Client: Which surface of the target does this antibody Fv cover?

Consultant: A largely helical face of urease subunit gamma from Staphylococcus aureus, along with neighbouring loops and the C-terminus. It mixes acidic, basic and uncharged side chains.

Client: Here is the target: MHFTQREQDKLMIVVAAEVARRRKARGLKLNHPEALALISDELLEGARDGKTVAELMSYGRQILNKEDVMDGVEHMITDIEIEATFPDGTKLITVHHPIV

And the starting Fv: VH: EVQLLESGGGLVQPGGSLRLSCAASGFTSGYYRDSWVRQAPGKGLEWVSSIRSSDGSTYYADSVKGRFTISRDNSKNTLYLQMNSLRAEDTAVYYCARQFYSGGGNRYNSDVWGQGTTVTVSS VL: QAVLTQPASLSASPGASASLTCTLRSGISANAENIYWYQQKPGSPPQYLLRYLSERLKQQGSGVPSRFSGSKDASANAGILLISGLQSEDEADYYCMIELDGVKVFGGGTKLTVL

A model of the two together, with the target as the first chain:
């Protein structure tokens, strides 16, 4: 059985997020792709955990602080848009300025 | 291990000024956020002001905006709170606190708090 | 309406568990917020206990026993501090705190009595 492209993309987010978590645990500041993957994975897991779109838009701003990322990354990530599966269907999550 | 010590409290008349200091000793790796938090006699905690070590951004409670100024002297490892136009409701024990900023979700991190310095605003 | 509401007092027996609640006002979801907990004993400064955003994003304070834990009750819009195996030294005031765009807001505190 082969994964679809959508399934492969989600798997890459999970793997990239785990790499980012390990680097953060070592005290390293995250670069742009690492920060993006970690926040995106938390949004996907939050949707599966039953958080609403409204809750995830706030939750997504609580995951990483400016101090967690390399200088300037907070400005490179202005919005995160990700499609997630909820109990009542697939919905788009948009988190504005996720790193504060 | 970081230790914080507040000073500069005292008795002052309404409209007066005081400058509180918070001397930090010990090493902090990485970034931190320093805060002033006050507690009126028999009351709960009230956040007053914060400053970030990363970019010097400052934040104030509405009750003190325009009257209080937070600052740091990095060469002395000292946090300051300049309090102007003092009022009776500013009477409290003032704590400084440092929130450590580590990169690890599995590491235990802590805020460190000083012992407090008492400010009394009375005629 | 206060941003964070805590009961003024709570009593529990030694060896039992205490569940301290921190209810967020309407318009702010506890399920979405990073909730910090502090302990203060009489005559002493506050001490950080833990923070809880989710099971994947939580942190225990340095030296804080594992019998202290955080959780949330989404139906009550509340954060929960659970203290299991209560000991007499757990008698203290407990505060919750959240951060809203750089501004910190404390709850009113709960006095825990261990009888």
């Amino acid at each position: 059985m082969h994964f679809t492209q959508r399934e492969q993309d989600k798997l890459m987010i999970v793997v990239a997020a785990e790499v980012a978590r390990r680097r953060k645990a070592r005290g390293l500041k995250l670069n742009h792709p690492e920060a993006l993957a970690l926040i995106s994975d938390e949004l996907l897991e939050g949707a599966r955990d039953g958080k609403t779109v409204a809750e995830l838009m706030s939750y997504g701003r609580q995951i990483l602080n400016k101090e967690d990322v390399m200088d300037g990354v907070e400005h490179m990530i202005t919005d995160i848009e990700i499609e997630a599966t909820f109990p009542d269907g697939t919905k788009l999550i948009t988190v504005h300025h996720p790193i504060v | 291990e970081v230790q914080l010590l507040e000073s500069g409290g005292g008795l002052v008349q309404p409209g007066g000024s005081l400058r509180l200091s918070c001397a930090a000793s010990g090493f902090t790796s990485g970034y931190y956020r320093d805060s002033w938090v006050r507690q009126a006699p028999g009351k709960g905690l009230e956040w007053v002001s914060s400053i970030r070590s990363s970019d010097g951004s400052t934040y104030y409670a509405d009750s003190v905006k325009g009257r209080f100024t937070i600052s740091r002297d990095n060469s002395k490892n000292t946090l300051y709170l300049q309090m102007n136009s003092l009022r009776a409701e500013d009477t409290a024990v003032y704590y400084c606190a440092r929130q450590f900023y580590s990169g690890g979700g599995n590491r235990y991190n802590s805020d460190v708090w000083g012992q407090g310095t008492t400010v009394t605003v009375s005629s | 309406q206060a941003v964070l509401t805590q009961p003024a007092s709570l009593s529990a027996s030694p060896g039992a568990s205490a569940s301290l609640t921190c209810t967020l006002r309407s318009g702010i979801s506890a399920n979405a917020e990073n909730i910090y907990w502090y302990q203060q004993k009489p005559g002493s400064p506050p001490q950080y206990l833990l923070r809880y955003l989710s099971e994947r994003l939580k942190q225990q304070g340095s030296g804080v026993p594992s019998r202290f834990s955080g959780s949330k009750d989404a139906s009550a819009n509340a954060g929960i501090l659970l203290i299991s195996g209560l000991q007499s030294e757990d008698e203290a005031d407990y505060y919750c705190m959240i951060e809203l765009d750089g501004v910190k807001v404390f709850g009113g505190g709960t006095k825990l009595t261990v009888l």

Consultant: All structures and changes in binding here come from computation, not measurement. Binder residues carry HC or LC, for heavy or light chain, and unlabelled residues are the target's. Numbering is sequential along each chain. The reference is the best design so far, initially your starting Fv.

Client: What does S to N at HC position 102 do?

Consultant: By the model, binding is about as likely as before, so the reference stays. The serine only grazes D68, and the asparagine finds no lasting partner.

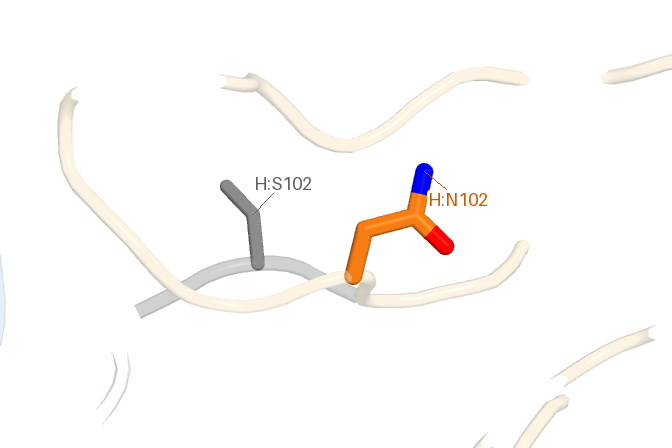
S to N at HC position 102, old side chain gray and new orange, with no target residue (blue in other close-ups) near enough to draw. These views use one predicted model apiece and draw its polar contacts as dashes; a bond that most other predictions lack is treated as absent in the text.

Client: And Y to D at HC position 31?

Consultant: This design is more likely to bind, by the model, and becomes the reference. The tyrosine lies against K29 and E67. Aspartate keeps the E67 contact and forms a salt bridge with K29, so charge pairing probably explains the gain.

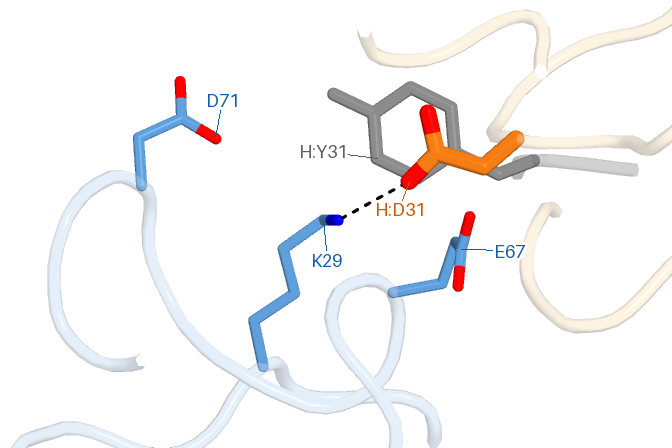
Y to D at HC position 31, with target K29, E67 and D71.

Client: What about three LC mutations together: S to H at position 29, L to K at 57 and D to W at 101?

Consultant: The model makes binding far less likely. In the reference, the serine hydrogen-bonds to E55, the leucine rests against E42 and I63, and the aspartate pairs with R61. The new design cannot be placed reliably, and no single mutation can be blamed.

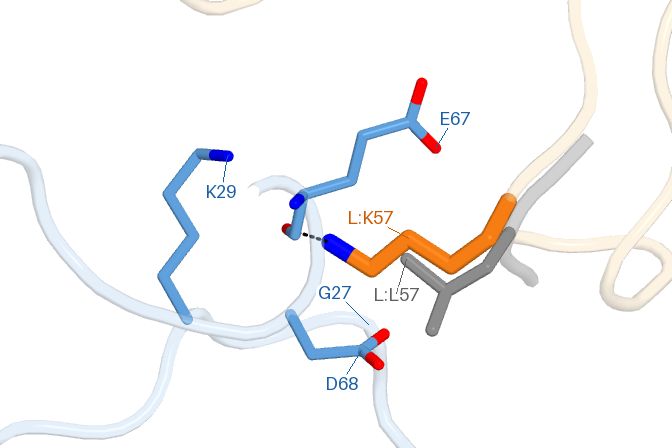
L to K at LC position 57, the old binder overlaid on the new pose, with target G27, K29, E67 and D68.

Client: How does S to Y at HC position 54 fare?

Consultant: The predicted chance of binding hardly moves, so the serine stays. Its hydrogen bond to E67 gives way to one with E74, and the ring reaches K66 and D71, apparently an even trade.

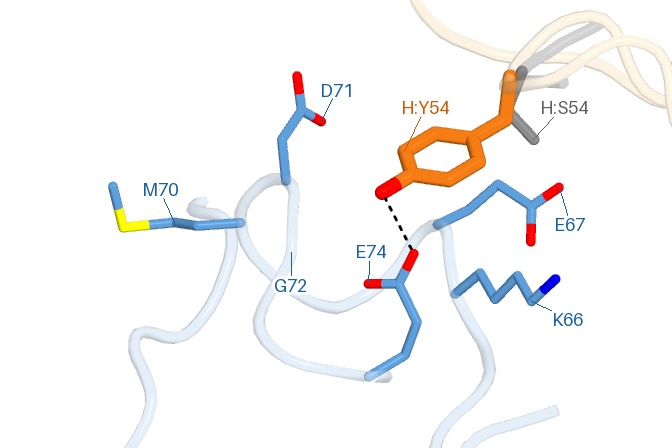
S to Y at HC position 54, with target K66, E67, D71 and E74.

Client: And N to G at LC position 31?

Consultant: It is about as likely to bind, by the model, and is not kept. The asparagine's hydrogen bond to E55 disappears, while the glycine backbone bonds to K51, which may compensate.

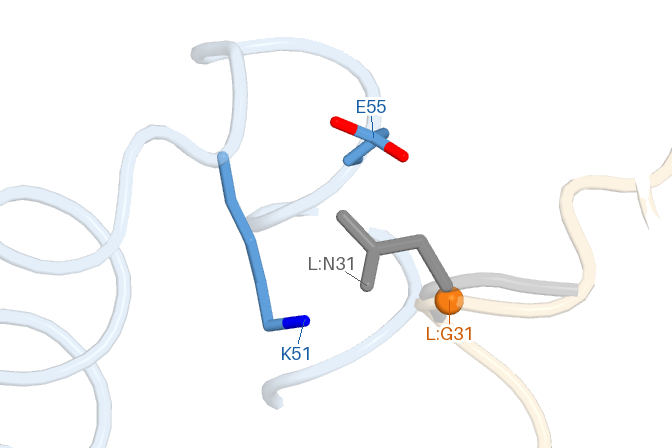
N to G at LC position 31, with target K51 and E55.

Client: What happens with N to S at LC position 34?

Consultant: Binding becomes less likely in the model. Either side chain only brushes Q62, so local contacts don't explain it. Nearby LC N31 loses its hydrogen bond to E55, suggesting an indirect effect on the CDR-L1 loop.

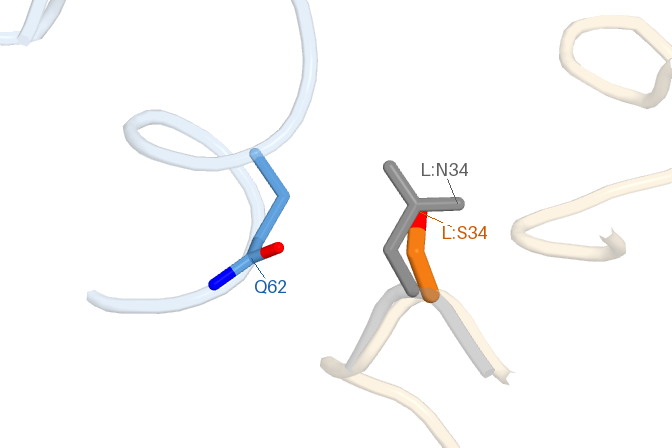
N to S at LC position 34, with target Q62.

Client: And A to N at LC position 32?

Consultant: That design is far less likely to bind, by the model. The alanine sits against E55 and Y59. Asparagine keeps both contacts and adds a hydrogen bond to K51, but LC S29 loses its bond to E55. The larger side chain may unsettle a closely fitting loop.

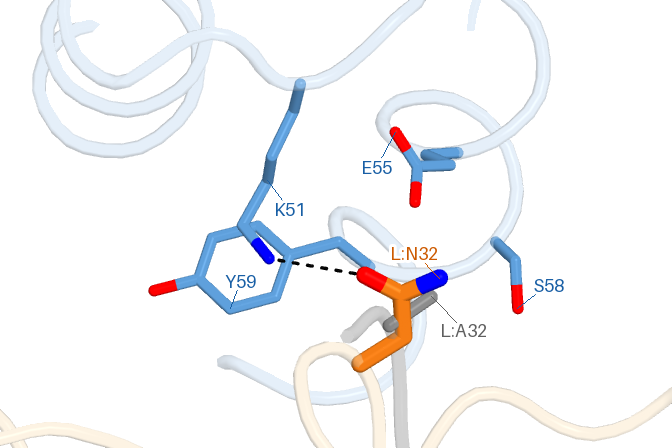
A to N at LC position 32, with target K51, E55, S58 and Y59.

Client: What about Y to N at HC position 101?

Consultant: The model finds it more likely to bind, and it joins HC D31 in the reference. By this stage the CDR-H3 tyrosine only skims N65 and E67, and asparagine makes no persistent contact, so the contacts leave this gain unexplained.

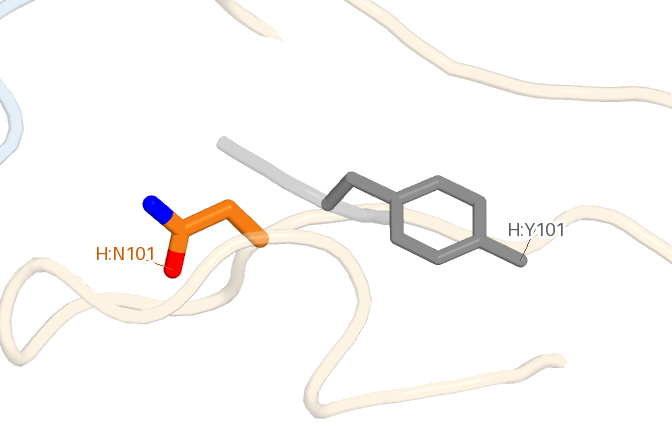
Y to N at HC position 101, the old binder overlaid on the new pose, with no target residue near enough to draw.

Client: And G to V at HC position 105?

Consultant: Predicted binding is essentially unchanged, as is the reference. Glycine lightly touches the stretch from K24 to G27, and valine is similarly peripheral. Its neighbours gain contacts there, perhaps offset by HC R33 losing its salt bridge to E67.

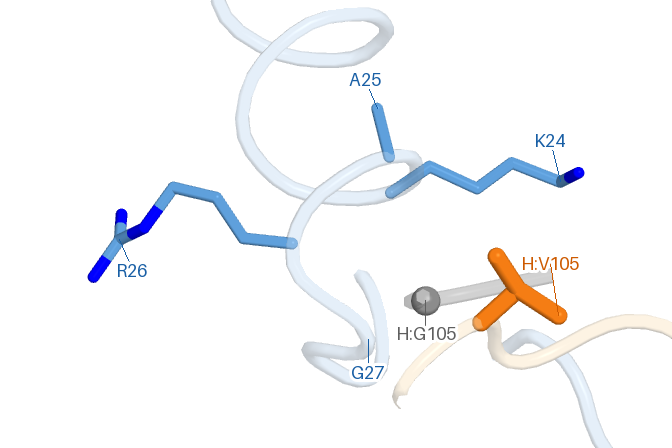
G to V at HC position 105, with target K24, A25, R26 and G27.

Client: What does Y to N at HC position 108 do?

Consultant: By the model, it makes binding less likely. The ring leans on E67, whereas the shorter asparagine holds no steady contact. E67 also loses its salt bridge with HC R33 and hydrogen bond with HC S54, so the ring may support that network.

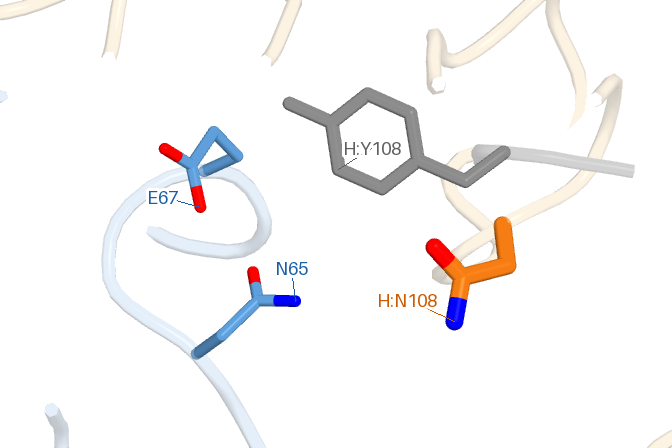
Y to N at HC position 108, with target N65 and E67.

Client: Suppose R to H at HC position 52, G to D at HC position 105 and N to S at LC position 34 come together?

Consultant: The combination is less likely to bind, by the model. Histidine hydrogen-bonds to K66, replacing arginine's bond to the V100 backbone. Aspartate settles against K24 and A25, while serine lacks the bond that LC N34 now makes to the Q62 backbone. That serine is unfavorable alone in an earlier design, but its share here is uncertain.

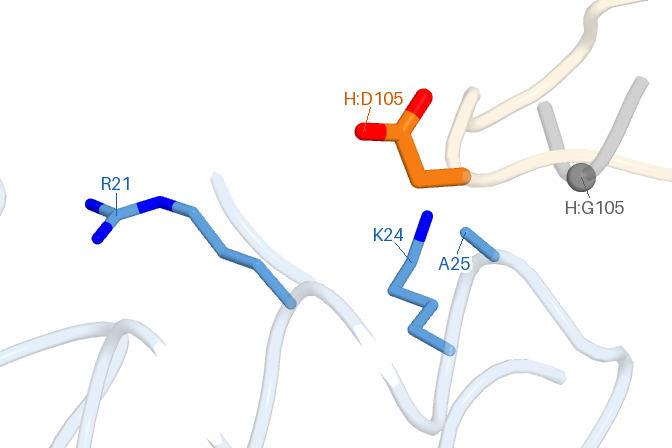
G to D at HC position 105, the old binder overlaid on the new pose, with target R21, K24 and A25.

Client: What about D to N at HC position 31, D to Y at HC position 55 and L to W at LC position 53?

Consultant: Binding is predicted to be far less likely. The mutations remove the acids paired with K29 and K66 and enlarge a side chain lying against Y59 and Q62. Lost charge pairing or crowding could be responsible, but there is no trustworthy pose to tell them apart.

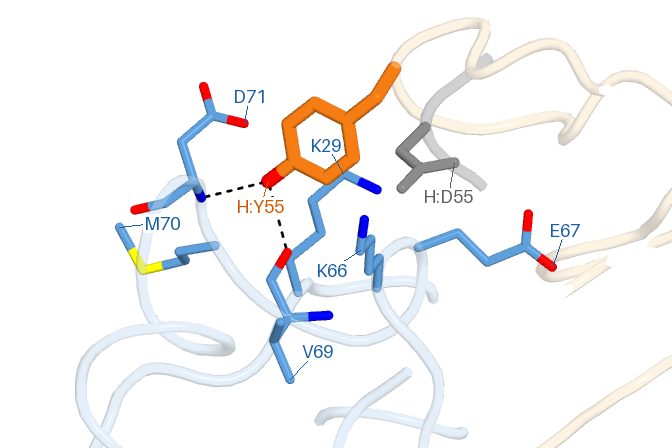
D to Y at HC position 55, the old binder overlaid on the new pose, with target K29, K66, E67 and D71.

Client: And N to F at HC position 101, S to G at HC position 102 and E to Y at LC position 33?

Consultant: Together they make the design more likely to bind, by the model, and all three enter the reference. Phenylalanine lies against N65 and E67, where asparagine has no hold. Tyrosine covers S58 and Q62, which glutamate scarcely reaches. HC position 102 stays without a stable contact. The rings plausibly help by covering more surface, though no mutation is isolated.

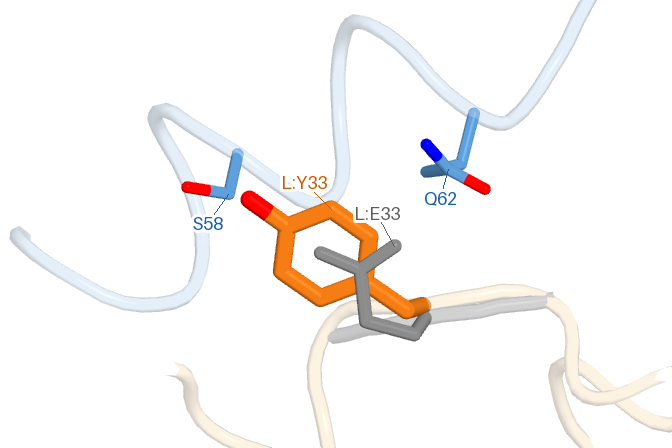
E to Y at LC position 33, with target S58 and Q62.

Client: How does N to L at LC position 31 compare?

Consultant: The model sees no real difference, so the asparagine stays. Leucine still touches E55 but gives up the hydrogen bond and the K51 contact. As with glycine, that bond appears dispensable.

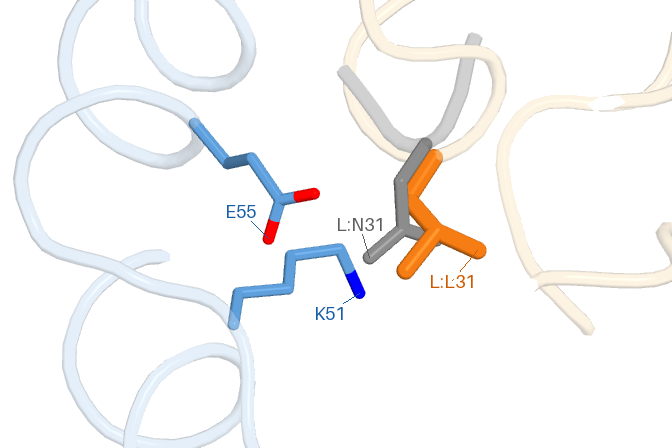
N to L at LC position 31, with target K51 and E55.

Client: And R to H at HC position 33?

Consultant: Binding is about equally likely in the model, and the reference stands. Histidine hydrogen-bonds to E67 in place of arginine's salt bridge and loses the bond to the V100 backbone. HC R52 and HC S54 pick up interactions with E67, possibly filling in.

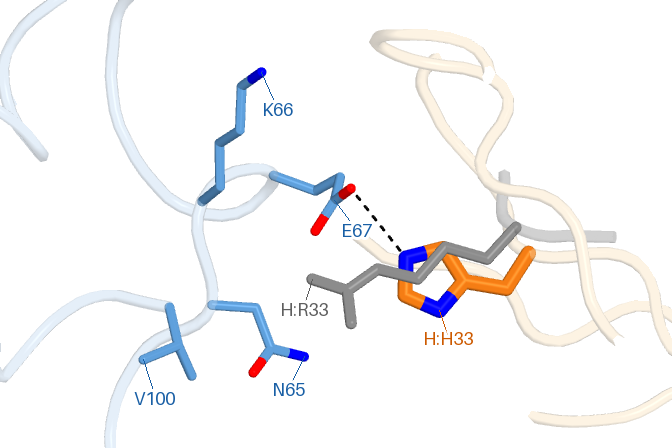
R to H at HC position 33, with target N65, K66, E67 and V100.

Client: What does F to Y at HC position 101 do?

Consultant: It leaves the design about as likely to bind, by the model, so phenylalanine remains. Both rings rest on N65 and E67, and the hydroxyl brings no evident benefit.

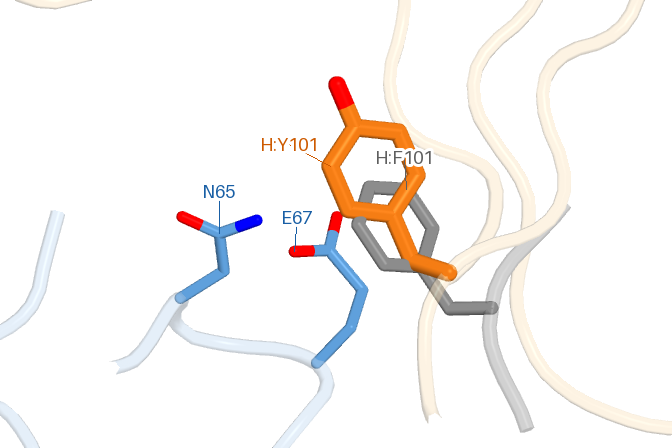
F to Y at HC position 101, with target N65 and E67.

Client: Which design is best overall?

Consultant: The current reference, which by the model is far more likely to bind than the start. It carries Y to D at HC position 31, Y to F at HC position 101, S to G at HC position 102 and E to Y at LC position 33.

Its sequence is: VH: EVQLLESGGGLVQPGGSLRLSCAASGFTSGDYRDSWVRQAPGKGLEWVSSIRSSDGSTYYADSVKGRFTISRDNSKNTLYLQMNSLRAEDTAVYYCARQFFGGGGNRYNSDVWGQGTTVTVSS VL: QAVLTQPASLSASPGASASLTCTLRSGISANAYNIYWYQQKPGSPPQYLLRYLSERLKQQGSGVPSRFSGSKDASANAGILLISGLQSEDEADYYCMIELDGVKVFGGGTKLTVL

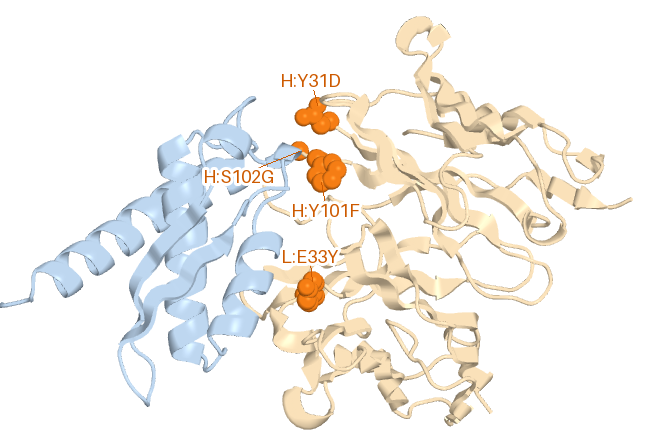
The final complex, target pale blue and binder pale orange, with side chains that differ from the start as orange spheres.

Client: So what does this target want from a binder?

Consultant: The predictions favor matched charges, most clearly an acid at HC position 31 facing K29. The modelled interface also pairs HC D55 with K66, LC R56 with E42 and D49, and LC D101 with R61, though none of those is mutated alone. Around E67, it favors the HC Y108 ring and a polar partner such as R or H at HC position 33.

Along the helix from E55 to Q62, the predictions favor small LC A32 and the amide of LC N34, with LC L53 and LC L57 providing nonpolar contact nearby. LC Y33 and a ring at HC position 101 are favored as a set with HC G102, although N outperforms Y at HC position 101 in an earlier background. LC position 31 tolerates G or L.

The predictions argue against N at LC position 32 or HC position 108, S at LC position 34, and combinations that replace salt-bridging acids with bulky rings.